How can a protein grip a surface where acidic, basic and greasy side chains lie side by side? Covering a greasy patch frees water, but covering a charge takes away water that must somehow be repaid. A nanobody faces this problem on the helices of a muconolactone isomerase domain-containing protein from Rhodobacterales. All structures and outcomes here are predicted by a model, and none comes from an experiment.

The target: MQMLCQIDTPDYASWKTAFDDDYEERMQAGLSQLQIWRDADHGSTVLVLFEVNDRKRAEAWIAKEQGFGGAMTCTFLETV

The starting nanobody: EVQLVESGGGLVQAGDSLRLSCTASGRISSGYIMAWFRQAPGKEREFVSVIRLSSGKTDYADSVRGRFSISADSAKNTVYLQMNSLKPEDTAVYYCAVLTSTETYDIKDPSEYDHWGQGTQVTVSS

Here is the predicted structure of the unmutated complex.
Amino acid sequence: MQMLCQIDTPDYASWKTAFDDDYEERMQAGLSQLQIWRDADHGSTVLVLFEVNDRKRAEAWIAKEQGFGGAMTCTFLETV
Amino acid sequence: EVQLVESGGGLVQAGDSLRLSCTASGRISSGYIMAWFRQAPGKEREFVSVIRLSSGKTDYADSVRGRFSISADSAKNTVYLQMNSLKPEDTAVYYCAVLTSTETYDIKDPSEYDHWGQGTQVTVSS
Repeated sequence: MQMLCQIDTPDYASWKTAFDDDYEERMQAGLSQLQIWRDADHGSTVLVLFEVNDRKRAEAWIAKEQGFGGAMTCTFLETV
Repeated sequence: EVQLVESGGGLVQAGDSLRLSCTASGRISSGYIMAWFRQAPGKEREFVSVIRLSSGKTDYADSVRGRFSISADSAKNTVYLQMNSLKPEDTAVYYCAVLTSTETYDIKDPSEYDHWGQGTQVTVSS
């Protein structure tokens, strides 16, 4: 199962530093980063694709990120 | 097991500043979330501020935003709450707490927190 997250951030460099620092938090939530992109036309938009190893923990992680005021929306994905 | 000890409380006048400290002993993980809560006489314990230790991300209750600042010093296993422009309504016992669960949804709910300090009294006179 995968999850695609969109993050809107005015400061990519600061966002990326905090994101990298939270690596162990995401690993404990069962999230493995598969890819990261910036929107080619809108530099304030970041997309991250995760492998999801525990959906309950991933949902809790999303809620906690939003509790810190992050502009993040996530979509859980299944292969078709 | 995590043990938390708060310090830095006291009696001050409106407009003054105080800095609270919360020193942790035992097993501390960079993935932990630590928070300050406060409880005024006859009221329920309320959220004040929160920090994620790994990234330094923070949030604040609206009533303290712009006046209070949370920070961490990982070398000292210590979290701080800098309280500026204090008001009489800030009078409370301030508690430090840590959240260790990966299945928690609400980082501002005191019932989600696993370990608590003993509290430190802050009194702001007008």

Numbering is sequential along each chain, with no antibody scheme. Each step makes one or more swaps in the parent, the best nanobody so far, within its binding loops, CDR1, CDR2 and CDR3.

What does K to R at position 57, in CDR2, do? Predicted binding is essentially unchanged, so the parent stays. The lysine forms salt bridges with the target's D22 and E65 and lies against its F68. Arginine keeps E65 and F68, and trades D22 for a hydrogen bond to the E65 backbone. Either long cation seems to serve.

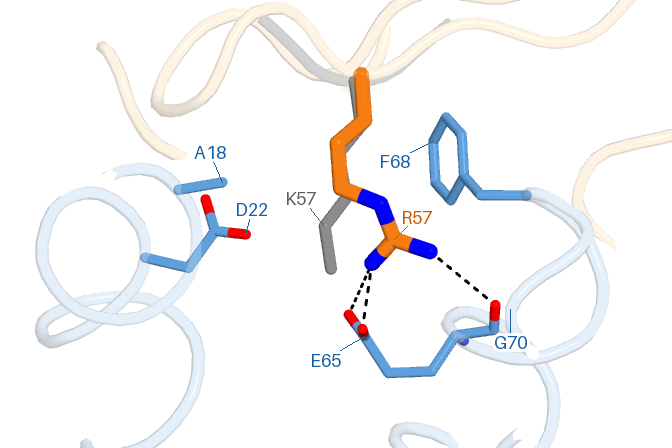
K to R at position 57 near the target's D22, E65 and F68, with the old side chain gray, the new one orange and target residues blue. The close-ups each come from a single predicted structure, whose polar contacts are dashed; some don't hold up in repeat predictions, and the text doesn't count them.

How does G to N at position 31, in CDR1, fare? The predicted effect is neutral, and the swap is dropped. Glycine only grazes the target's E25, while asparagine rests on it and hydrogen-bonds to Q28. An exposed hydrogen bond may do little more than replace one with water.

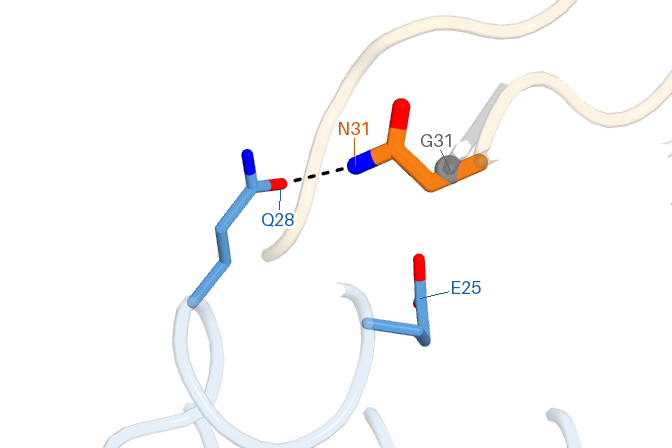
G to N at position 31, with the target's E25 and Q28.

What about E to L at position 103, in CDR3? Predicted binding is improved, making this the parent. Glutamate forms salt bridges with the target's K56 and R57, whereas leucine simply packs against both, and the binder's Y105 loses its hydrogen bond to the target's E59. Lysine and arginine have long hydrocarbon stems, and covering these is plausibly worth more here than pairing with their tips.

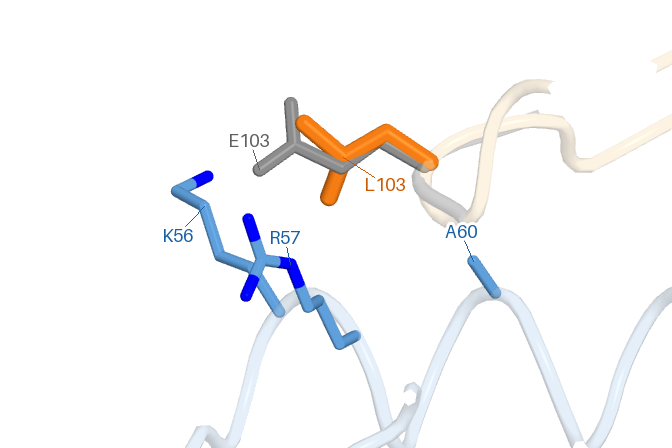
E to L at position 103, with the target's K56, R57 and A60.

What follows from S to R at position 54, in CDR2? The predicted effect is strongly negative, and serine stays. It hydrogen-bonds to the target's D22, while the arginine variant has no reliable placement on the target. The neighborhood is acidic, so charge alone does not explain this.

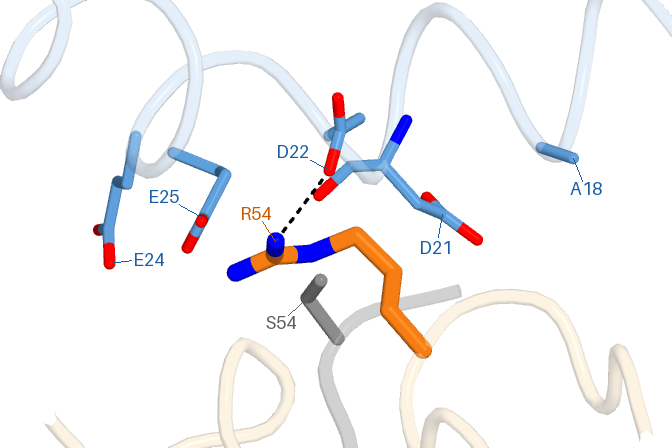
S to R at position 54, with the target's D21, D22, E24 and E25.

How does the site take I to F at position 33, in CDR1? Predicted binding is reduced, and the parent stands. Isoleucine leans on the target's F68, and the larger ring also reaches E25 and K64. Some contacts appear elsewhere, but the binder's V50 leaves the target's F68 and its I107 leaves the target's G67. The extra bulk probably disturbs this nonpolar cluster.

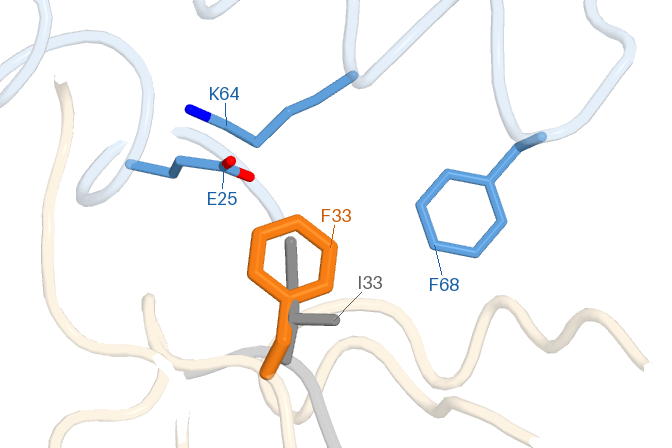
I to F at position 33, with the target's E25, K64 and F68.

Suppose K to I at position 57 comes with T to L at position 102, in CDR3? Predicted binding falls sharply, and neither is kept. The swaps remove the lysine's salt bridges to the target's D22 and E65 and the threonine's hydrogen bond to the target's R57. No dependable complex emerges, and either swap could be responsible.

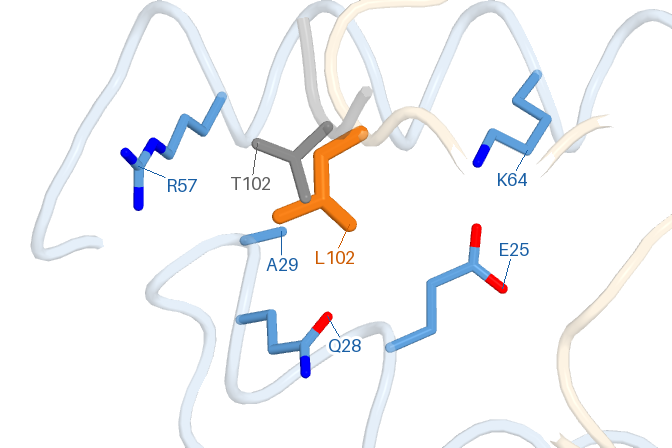
T to L at position 102, with the target's Q28, R57 and K64.

What if S to N at position 55 accompanies K to H at position 57, both in CDR2? The predicted effect is very negative, so both are discarded. The serine touches the target's A18 and hydrogen-bonds to D22 through side chain and backbone. Asparagine is bulkier, and histidine is shorter than lysine and mostly neutral. Either might loosen the hold on D22, but the model cannot place this variant with confidence.

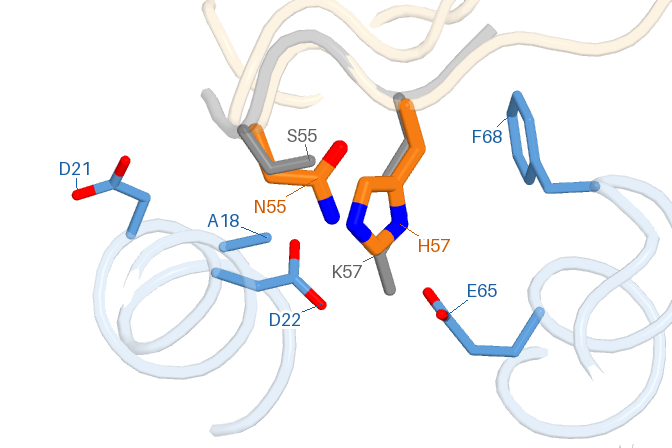
S to N at position 55 and K to H at position 57, with the target's A18, D22, E65 and F68.

Where do Y to F at position 32, in CDR1, and T to S at position 58, in CDR2, lead? Predicted binding is improved, and both enter the parent. Neither ring at 32 touches the target consistently, and both residues at 58 only brush its F68. The contacts do not explain the gain, and neither swap can be credited alone.

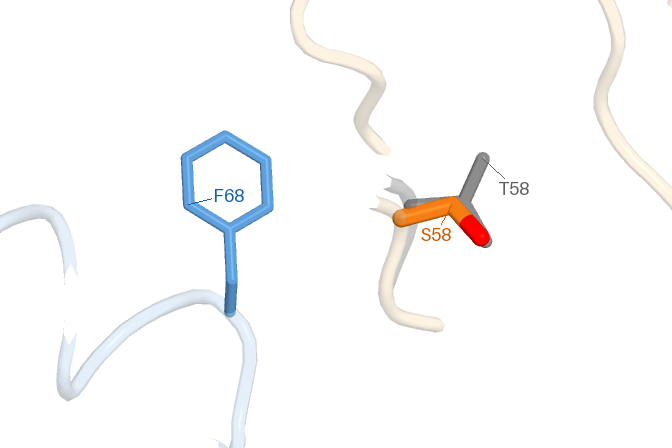
T to S at position 58, with the target's F68.

What comes of T to P at position 102? The predicted effect is positive, and proline is carried forward. Threonine's hydrogen bond to the target's R57 goes, but the packing there remains. The backbones of the binder's P102 and T104 now hydrogen-bond to the target's K64, and its S30 meets the target's E24. Proline restricts the backbone and may hold CDR3 in a suitable shape.

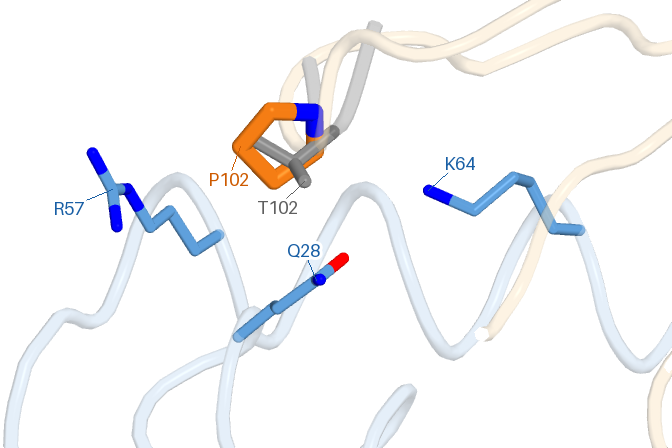
T to P at position 102, with the target's Q28, R57 and K64.

How do I to L at position 33 and I to K at position 107, in CDR3, work together? Predicted binding is greatly reduced, and the parent remains. Both isoleucines press on the target's K64 and F68, and I107 also covers its G67. The variant finds no trustworthy fit. A charge on this patch may be costly, though leucine's different branching could also matter.

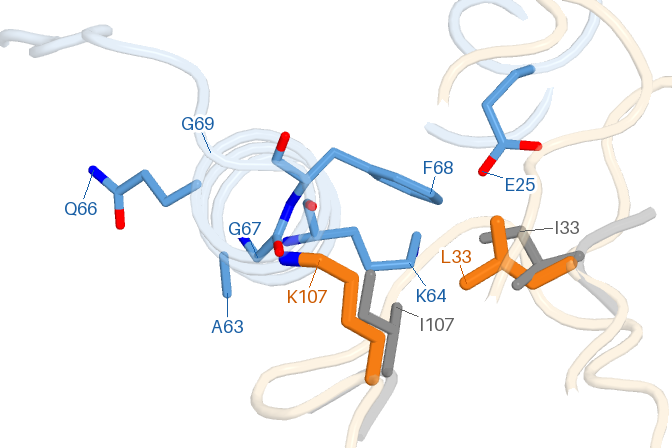
I to L at position 33 and I to K at position 107, laid onto the parent's pose near the target's K64, G67 and F68.

And I to L at position 51, in CDR2, with I to S at position 107? The pair has a large negative predicted effect and is set aside. The binder's I51 hardly reaches the target's F68, so losing the nonpolar bulk of I107 is the likelier cause. That is tentative, since the swaps come together and the variant's placement is uncertain.

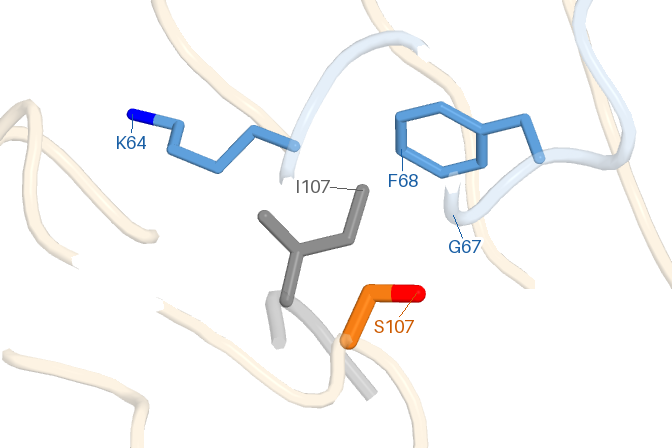
I to S at position 107, with the target's K64, G67 and F68.

What happens with K to Y at position 57? Predicted binding drops steeply, so lysine stays. Tyrosine could lie against the target's F68 but cannot form salt bridges with D22 or E65, and no convincing complex results. Since only arginine has replaced lysine harmlessly, this position appears to need a positive charge.

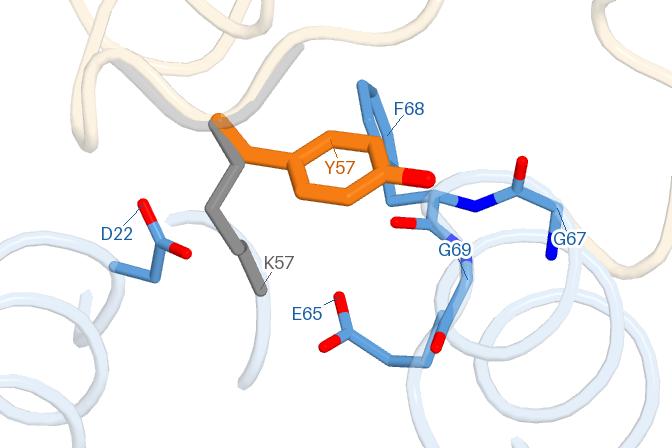
K to Y at position 57, laid onto the parent's pose near the target's D22, E65 and F68.

What is the effect of V to R at position 50, in CDR2? It is predicted to be strongly negative, and valine remains. Valine sits against the target's F68, whereas the arginine variant cannot be placed reliably. A long, charged side chain probably crowds this greasy spot.

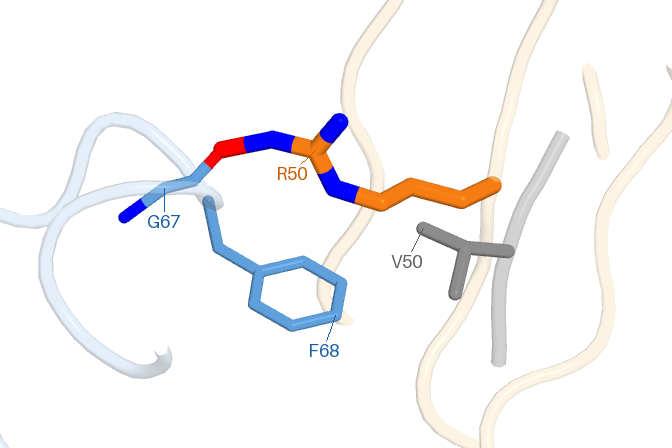
V to R at position 50, with the target's G67 and F68.

How about L to Q at position 103? Predicted binding is much reduced, and the parent holds. Leucine packs against the target's K56 and R57, but glutamine only skims R57 and A60, and the binder's S30 and T104 lose their contacts with the target's E24 and K64. Leucine has now outdone both glutamate and glutamine, which suggests a preference for nonpolar surface.

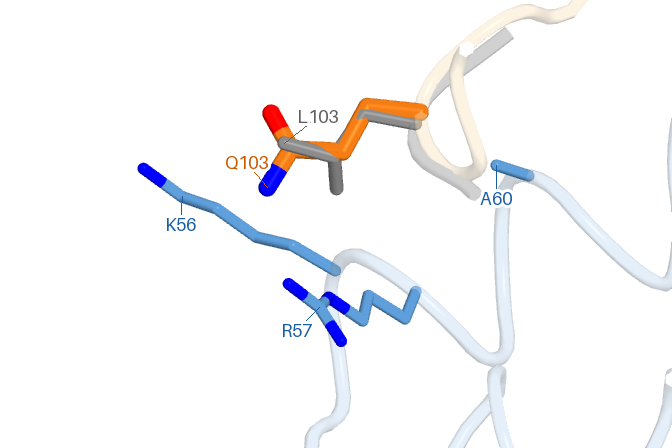
L to Q at position 103, with the target's K56, R57 and A60.

What does R to K at position 52, in CDR2, do alongside P to T at position 102? The predicted effect is negative, and the pair is dropped. Lysine preserves arginine's salt bridges to the target's D22, E25 and E65 and its packing on F68. Threonine regains its hydrogen bond to the target's R57, but the backbone bonds to K64 vanish. This undoes the earlier proline step, which likely accounts for the loss.

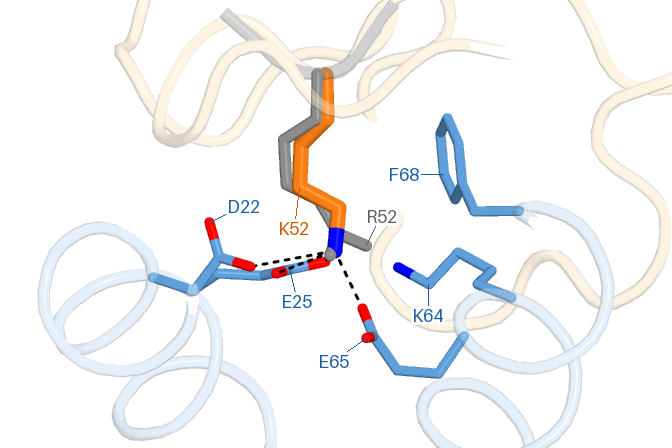
R to K at position 52, with the target's D22, E25, E65 and F68.

What if R to K at position 52 is paired with S to R at position 54? Predicted binding is improved, and this becomes the parent. K52 keeps the same partners, while R54 gives up serine's bond to the target's D22, rests on D21 and forms a salt bridge with E24. The binder's F32 settles onto the target's E24, E25 and Q28, although its K57 lets go of the target's D22 and its P102 of the target's K64. Arginine at 54 fared badly earlier, so context evidently matters. The slimmer K52 may make room, but positions 32, 58 and 102 have also changed since then.

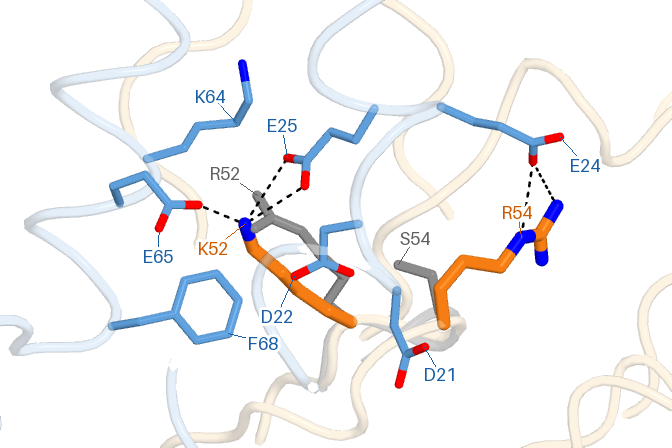
R to K at position 52 and S to R at position 54, with the target's D21, D22, E24, E25 and E65.

How do F to H at position 32 and S to Y at position 55 fare? Predicted binding is severely reduced, and neither is adopted. Histidine makes the ring over the target's E24, E25 and Q28 more polar, while tyrosine puts bulk where serine fits against A18 and D22. With no credible complex to inspect, the cause stays open.

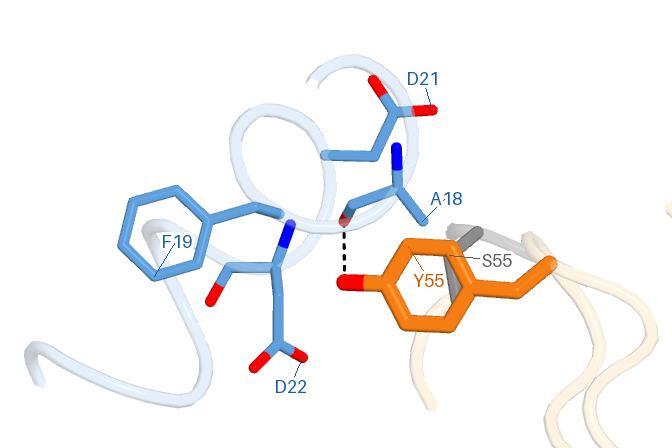
S to Y at position 55, with the target's A18, D21 and D22.

The best design overall, predicted to bind far better than the start and with a confidently modelled interface, carries F32, K52, R54, S58, P102 and L103: EVQLVESGGGLVQAGDSLRLSCTASGRISSGFIMAWFRQAPGKEREFVSVIKLRSGKSDYADSVRGRFSISADSAKNTVYLQMNSLKPEDTAVYYCAVLTSPLTYDIKDPSEYDHWGQGTQVTVSS

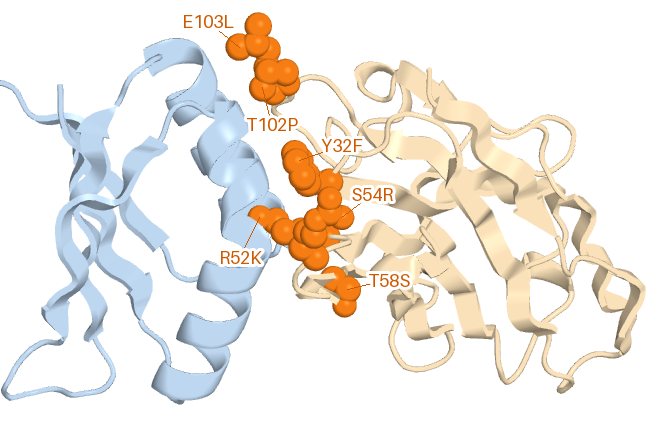
The whole final complex, with the target pale blue, the binder pale orange and the side chains that differ from the start as orange spheres.

So what does this target want? The predictions favor compact nonpolar side chains around its F68, supplied by the binder's I33, V50 and I107. For the target's acidic D22, E25 and E65, they favor long cations at binder positions 52 and 57, with a small serine at 55. Arginine at 54 can add a salt bridge to the target's E24, with the binder's F32 packed nearby, but is favored only in the later design that includes K52. Against the target's K56 and R57, they favor proline at 102 and leucine at 103, while the binder's Y105 lies over the target's E59, A60 and A63.

The predictions argue against extra bulk or charge in the cluster around the target's F68, a neutral residue at binder position 57 and a polar one at 103. Larger residues at 55 and polar ones at 107 also look risky, though these appear only in paired swaps.